Interviewer: The target is the BAH domain of Arabidopsis thaliana ANTI-SILENCING 1: DEYRLYDCVLVGNASEPDSTEPFIGMIIKIWEHANKHIPKKVKLLWFFKPSEIAPYLEGVPNVLANEVFLASGEGLGLANTNQLEAIGGKCSVLCISKDKRNPQPSDEKFNSADFVFCRAFDVGSCKVVDTI

The starting minibinder is: MAIMKDLNEKDQKELIKLLSKLDKAIEEDKSEEEIKKAKDEVRKFLKKHPGVKLFPPFETLIYNAL

A model of the two together, with the target as the first chain:
């Protein structure tokens, strides 16, 4: 199979099919329904692009051009089920640390990643959370 | 775009609870009737709060998840 647990993936926006900006998620579950007419499913933990949470970024410093924010907070509403066929391909998401005591990625690794994250967005409070 | 700016904290928690219930029903392969009931609860909430928008990935629960 092409997709595995913890792959980061691009997901098409079915509600806005003319959009060229896919959603970004990480696969945390893959399964098939007993009824084979129902497509295979994935559970995706979301990363939010700055444009998706823009109203909540006021006062948030140093947002990088390719930064995304890991969904966090309470409950399963941070992740949701999609059909496997909604995935449009894999992407790379690099976890980086804002804690200067930790090693930082090389410039080559940093520049080769499609996206980076170092902080989360708590959906319940609608706040960026600096600790990952 | 963000779901929570136009809701107080209580209503934000309620919406997350309803979305989590819907997602869990789909994940656990509940009956079509149970999934529809959970979708309807989300729809009723959204009607009470016109102008509130879901984060775009959460909209997939309403439009595309079965």
């Amino acid at each position: 199979d092409e997709y595995r647990l913890y792959d980061c993936v691009l997901v098409g926006n079915a509600s806005e099919p003319d959009s060229t900006e896919p959603f970004i998620g990480m696969i945390i579950k893959i399964w098939e329904h007993a009824n084979k007419h129902i497509p295979k499913k994935v559970k995706l933990l979301w990363f939010f692009k700055p444009s998706e949470i823009a109203p909540y970024l006021e006062g948030v410093p140093n947002v990088l051009a390719n930064e995304v924010f890991l969904a966090s907070g309470e409950g399963l509403g941070l992740a949701n089920t999609n059909q496997l066929e909604a995935i449009g391909g894999k992407c790379s998401v690099l976890c980086i640390s804002k804690d200067k005591r930790n090693p930082q990625p090389s410039d080559e690794k940093f520049n080769s990643a499609d996206f980076v994250f170092c902080r989360a967005f708590d959906v319940g409070s609608c706040k960026v959370v600096d600790t990952i | 775009m963000a779901i929570m700016k136009d809701l107080n904290e209580k209503d934000q928690k309620e919406l997350i609870k309803l979305l989590s219930k819907l997602d869990k029903a789909i994940e656990e392969d509940k009956s079509e009737e149970e999934i529809k009931k959970a979708k309807d609860e989300v729809r009723k909430f959204l009607k009470k709060h016109p102008g509130v928008k879901l984060f775009p990935p959460f909209e997939t629960l309403i439009y595309n998840a079965l």

Designer: Every structure and binding effect here is inferred by computation, not measured.

Interviewer: The first mutant changes T to N at binder position 60, where threonine touches target F23 and hydrogen-bonds to N80. Would you estimate that this strengthens, weakens or preserves binding?

Designer: Preserves it, by this estimate. Asparagine instead hydrogen-bonds to the target backbone at G12 and A14, and binder L61 leaves target N80, probably an even trade. The starting design remains our template, the best so far.

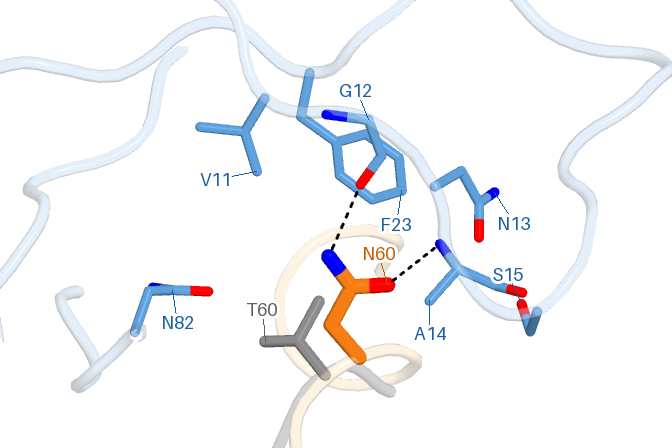
T to N at position 60 near target G12, A14 and F23, with the old side chain gray, the new one orange and target residues blue. Here and below, any dashes link polar atoms that lie close in one sampled model; only those that persist from model to model count as bonds in the text.

Interviewer: Next come N to P at position 8, P to S at 57 and T to N at 60. Binder N8 has no stable contact, P57 rests on target W46 and F48, and the threonine meets F23 and N80. Claim: this mutant is predicted to bind better. Agree or disagree?

Designer: Disagree; it is predicted to be about equal, so the template stays. The binder shifts, with position 8 still free. Serine touches only target W46, while asparagine meets F23 and bonds to the G12 and A14 backbone. Gains and losses may cancel.

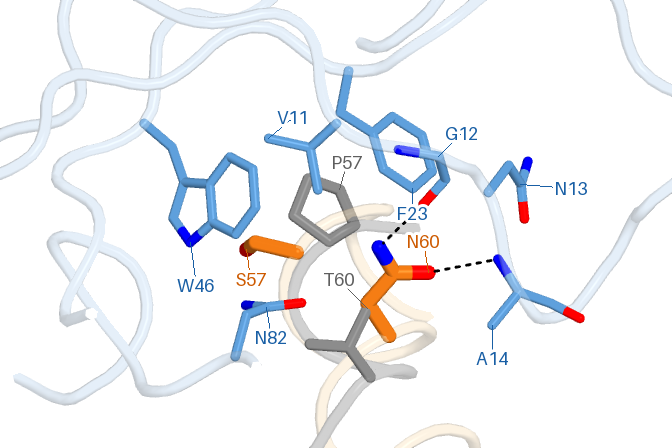
P to S at position 57 and T to N at 60, near target G12, A14, F23 and W46.

Interviewer: Take M to G at position 1, S to Q at 20 and D to H at 23. Methionine has no lasting partner, serine grazes target L76, and aspartate grazes L76, N80 and T81. Is predicted affinity lost or gained?

Designer: A slight gain is predicted, and this becomes the template. Glycine stays free, but glutamine and histidine, on the first helix, settle against target L76, histidine also reaching N80. Covering that leucine may help, though no replacement can be credited alone.

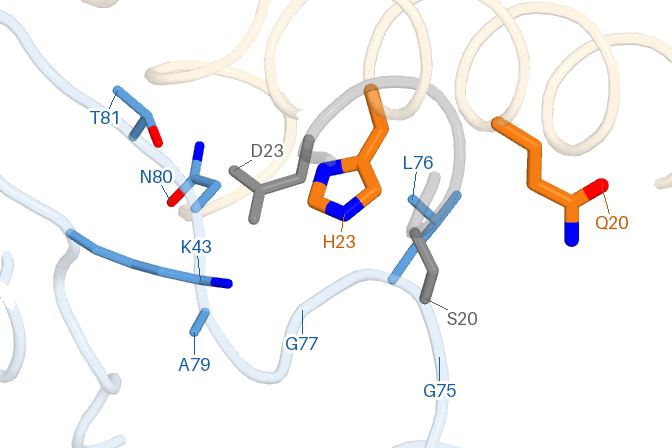
S to Q at position 20 and D to H at 23, near target L76, N80 and T81.

Interviewer: What is your estimate for T to N at position 60 with N to I at 64? Threonine now contacts target F23, W46 and N80, and the loop asparagine hydrogen-bonds to the G12 backbone.

Designer: Binding weakens, by this estimate. Position 60 keeps its neighbors, but isoleucine finds no stable partner. The binder moves, and its E27 loses a salt bridge to target K43. The lost polar contacts may be responsible.

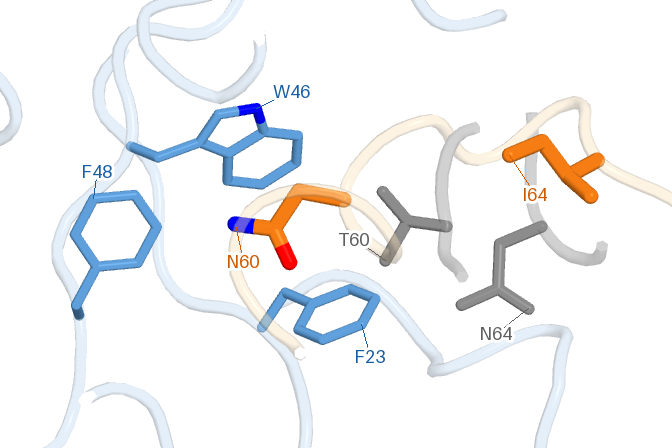
T to N at position 60 and N to I at 64 near target F23, W46 and F48, with the old binder overlaid on the new placement.

Interviewer: Consider I to S at position 3, E to W at 32 and Y to I at 63. Isoleucine lies against target Y56 and bonds to it through the backbone, glutamate has no regular partner, and tyrosine touches target S15. Would you agree with a prediction of better binding?

Designer: I disagree; predicted binding is worse. The binder cannot be placed reliably, so contacts cannot explain the decline.

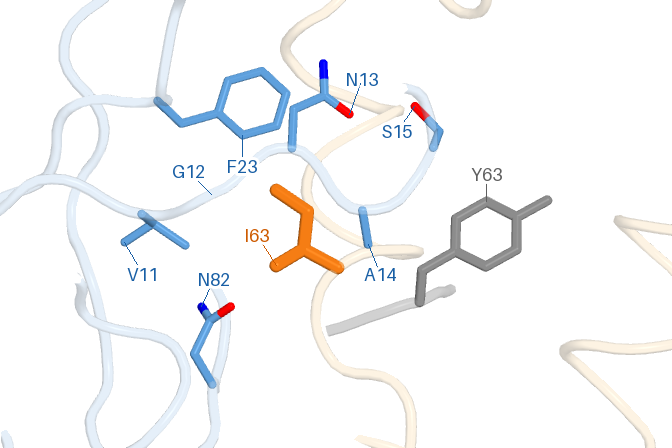
Y to I at position 63, near target A14, S15 and F23.

Interviewer: Does P to S at position 57, alone, lose or gain predicted affinity? This third-helix proline sits against target W46, F48 and G77.

Designer: It gains predicted affinity and becomes the template. Serine keeps target W46 and G77, hydrogen-bonds to the L76 backbone, and bonds to N80 through its own backbone. Binder P56 now covers target W46 and F48. Proline lacks both a hydroxyl and a backbone NH, so the new donors plausibly help. The earlier combination containing this serine shows no gain, suggesting that context matters.

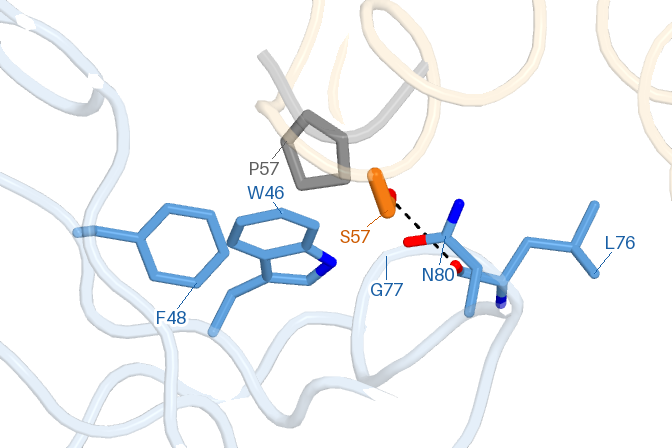
P to S at position 57, near target W46, F48, L76, G77 and N80.

Interviewer: Now N to I at position 64 and L to Q at 66. Asparagine bonds to the target backbone at G12 and A14; the terminal leucine touches K41, T81 and N82, with a backbone bond to Q83. Is binding strengthened, weakened or preserved, by your estimate?

Designer: Preserved, by this estimate, and the template stands. Isoleucine meets target V11, while glutamine hydrogen-bonds to Q83 and, through its backbone, K41. Packing and polar contacts seem to trade places evenly.

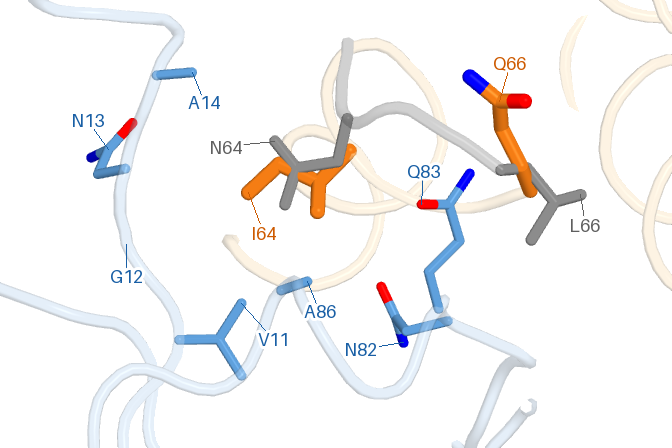
N to I at position 64 and L to Q at 66, near target V11, N82 and Q83.

Interviewer: Another mutant has K to D at position 24 and F to I at 58. Lysine has no persistent contact; phenylalanine covers target L76 and G77. Claim: modelled binding improves. Agree or disagree?

Designer: Disagree; it is modelled as about equal. Aspartate stays free, and isoleucine keeps target L76 but not G77. A smaller hydrophobic group may suffice, or new contacts from the binder's N-terminus may compensate.

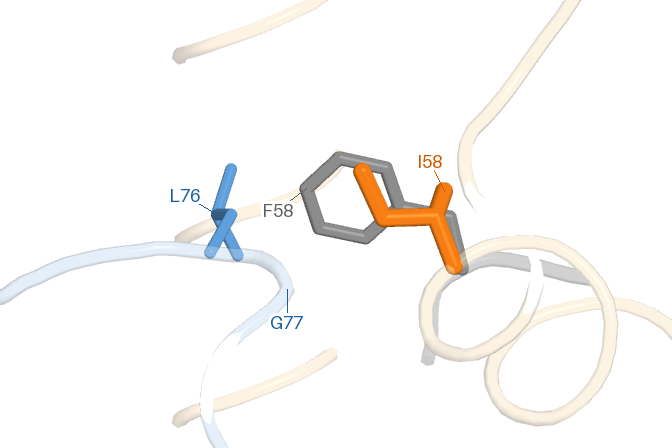
F to I at position 58, beside target L76 and G77.

Interviewer: What about H to S at position 23, P to I at 56 and N to H at 64? Histidine touches target L76, proline nestles among F23, W46, F48 and E52, and asparagine bonds to the G12 and A14 backbone. Does computed affinity rise or fall?

Designer: Computed affinity falls sharply, and no trustworthy bound arrangement emerges. Losing proline's fit against the aromatic patch is one possibility, but these simultaneous replacements leave the cause open.

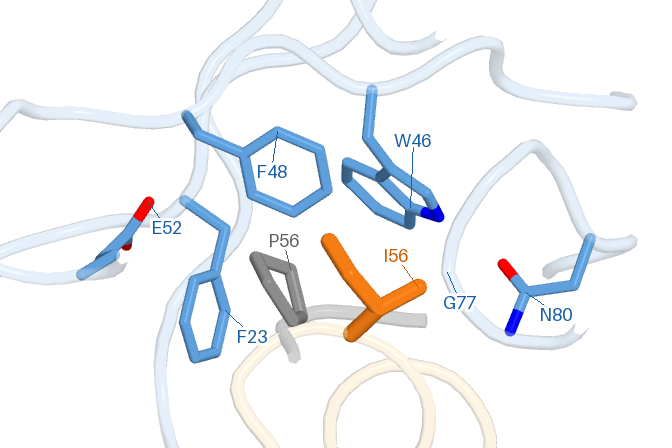
P to I at position 56, near target F23, W46, F48 and E52.

Interviewer: Could you estimate the effect of M to T at position 4 with L to W at 66? Methionine brushes target Y56; leucine contacts K41, T81, N82 and Q83.

Designer: Binding weakens, by this estimate. Threonine still only brushes target Y56. Tryptophan lies against T81, N82 and Q83 but gives up K41 and the backbone bond to Q83. Binder N64 also loses its bonds to the target backbone, so the bulky ring may displace the tail.

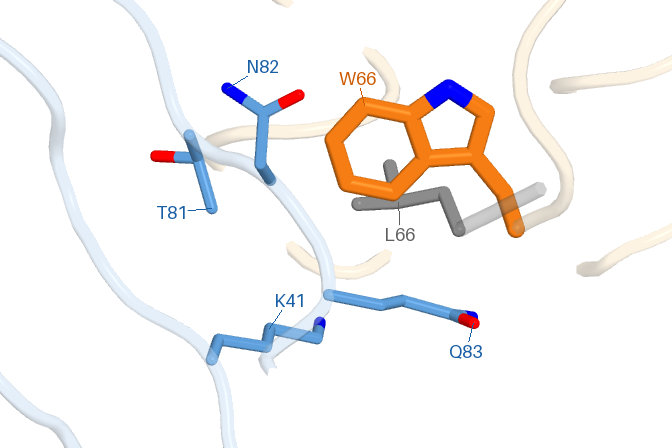
L to W at position 66, near target K41, T81, N82 and Q83.

Interviewer: Take F to L at position 55 and T to D at 60. Phenylalanine leans on target F48 and F121; threonine touches F23 and W46 and bonds to N80. Suppose I predict a better binder. Do you agree?

Designer: I agree, it is predicted to bind better, and both replacements enter the template. Each keeps those partners, and aspartate adds a hydrogen bond to target N82. Binder D29 also forms a salt bridge with target K41. Linking the target's asparagines may help, though leucine's share cannot be separated.

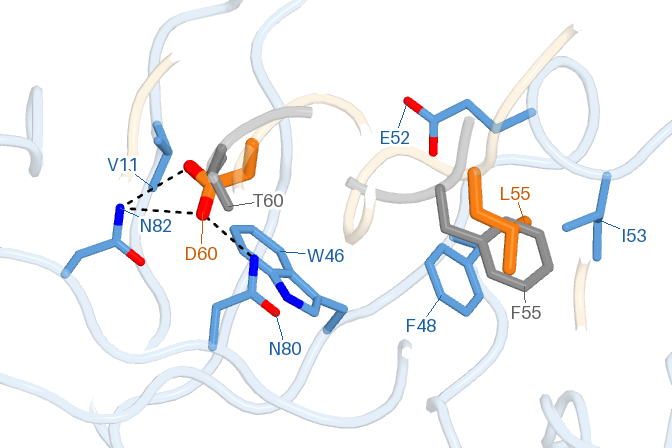
F to L at position 55 and T to D at 60, near target W46, F48, N80 and N82.

Interviewer: Then D to N at position 60, where aspartate touches target F23 and W46 and bonds to N80 and N82. Is a loss or gain of affinity expected?

Designer: A gain is expected, making this the template. The partners are unchanged, so contacts alone don't explain it. A neutral amide probably costs less to bury beside aromatic rings than a charged carboxylate. In the starting design, asparagine bonds elsewhere and brings no predicted gain, so its value seems to depend on its surroundings.

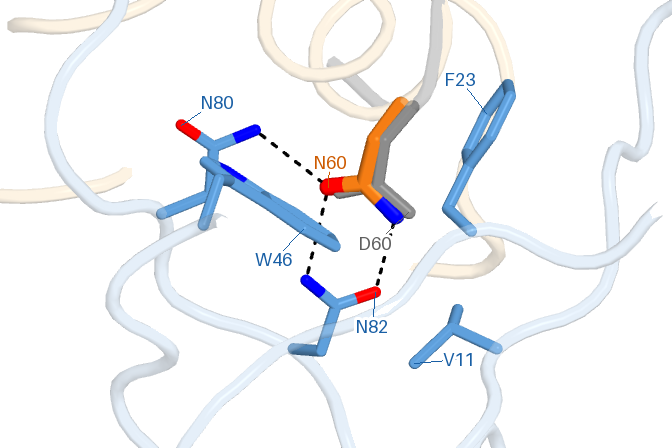
D to N at position 60, near target F23, W46, N80 and N82.

Interviewer: Next are I to Y at position 16, D to F at 29 and F to N at 58. Isoleucine skims target L76, aspartate pairs with K41, and phenylalanine covers L76 and G77. What is your estimate?

Designer: Weaker binding, by this estimate. Tyrosine reaches target L76 and the new phenylalanine meets W31 and K41, but asparagine hardly reaches L76 or G77. The salt bridges to target K41 and K43 disappear. Those losses, with reduced hydrophobic cover from position 58, may outweigh the added packing.

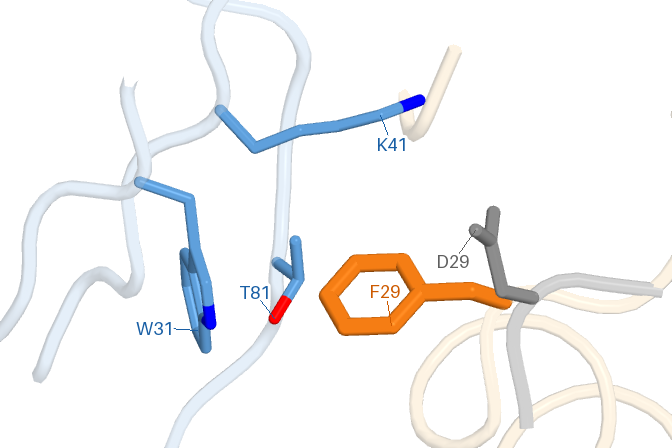
D to F at position 29, near target W31, K41 and T81.

Interviewer: Consider L to A at position 61, a third-helix residue in faint contact with target N80. Claim: predicted binding improves. Agree or disagree?

Designer: Disagree; it is predicted to be slightly worse. Alanine's contact is similarly faint, while binder E27 loses its salt bridge to target K43. Leucine may support the interface indirectly.

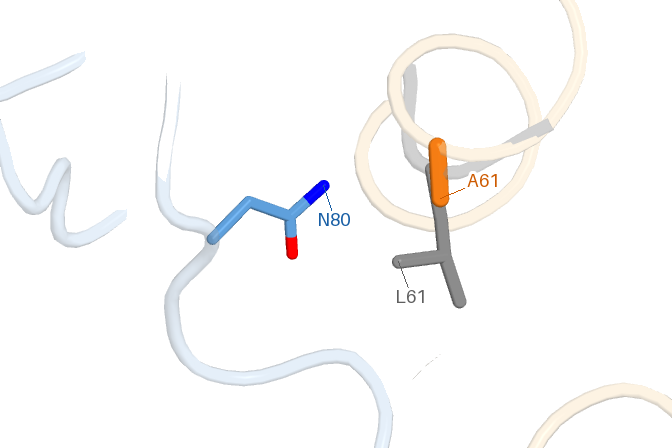
L to A at position 61, beside target N80.

Interviewer: Does N to I at position 64, alone, lose or gain predicted affinity? In this template, asparagine only grazes target T81 and N82.

Designer: Neither gain nor loss is predicted. Isoleucine rests on target V11 and A14, but that extra packing apparently adds little, and the template stays.

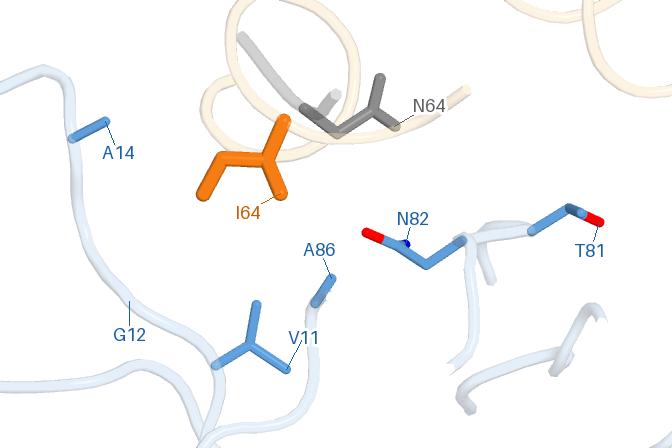
N to I at position 64, near target V11, A14, T81 and N82.

Interviewer: How would you estimate D to P at position 6, a loop residue without a lasting target contact?

Designer: Binding is preserved, by this estimate. Proline also lacks a partner. Binder M4 gains contact with target E52 and P55, perhaps offsetting a lost salt bridge to target K41. The template is unchanged.

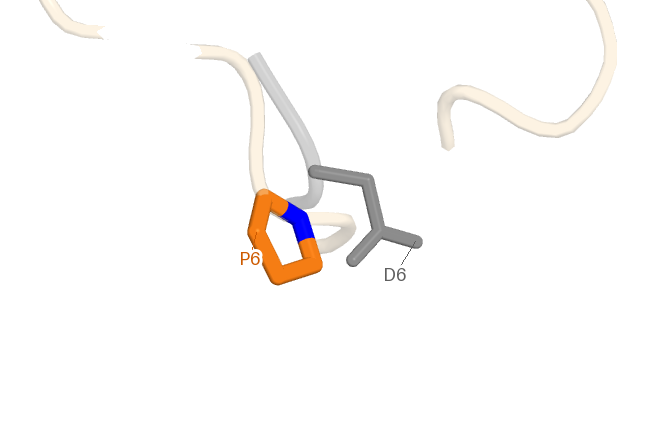
D to P at position 6, with no target residue near enough to show.

Interviewer: Take A to F at position 2, whose backbone hydrogen-bonds to target Y56. Would you agree that modelled binding improves?

Designer: I disagree; it is modelled as about equal. Phenylalanine keeps that bond, presumably because a backbone contact asks little of the side chain.

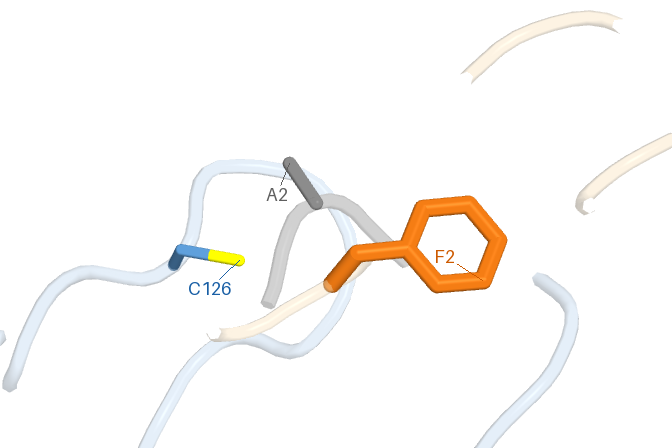
A to F at position 2, near target C126.

Interviewer: Which design is best overall?

Designer: The template carrying G1, Q20, H23, L55, S57 and N60. It has a confidently modelled interface and is predicted to bind far better than the start: GAIMKDLNEKDQKELIKLLQKLHKAIEEDKSEEEIKKAKDEVRKFLKKHPGVKLLPSFENLIYNAL

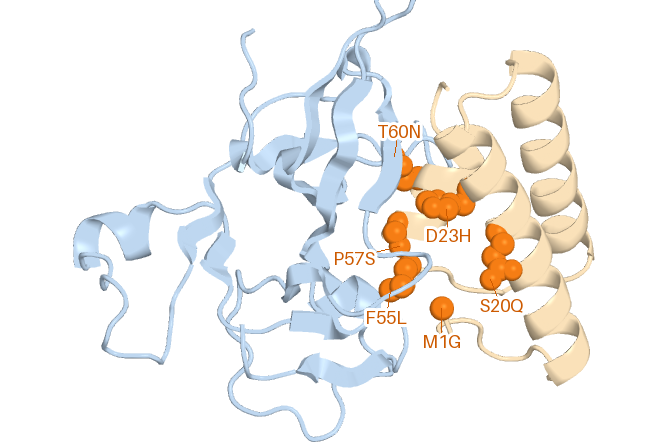
The whole final complex, with the target pale blue, the binder pale orange and side chains that differ from the start as orange spheres.

Interviewer: What does this target want from a binder?

Designer: The predictions favor an interface centered on binder positions 55 to 60. Nonpolar L55 and P56 cover target F48, F121 and F23. Serine at 57 bonds to the target backbone and N80, while a neutral amide at 60 links target N80 and N82. Binder Q20, H23 and a hydrophobic residue at 58 surround target L76, and acidic residues at 27 and 29 pair with target K43 and K41.

Binder positions 2, 6 and 64 tolerate the single replacements tried. The predictions disfavor aspartate relative to asparagine at 60 and, mildly, alanine at 61. Replacing binder I3, P56 or Y63, making 58 polar, removing the charge at 29 or putting tryptophan at 66 also looks risky, though those warnings come only from combined replacements.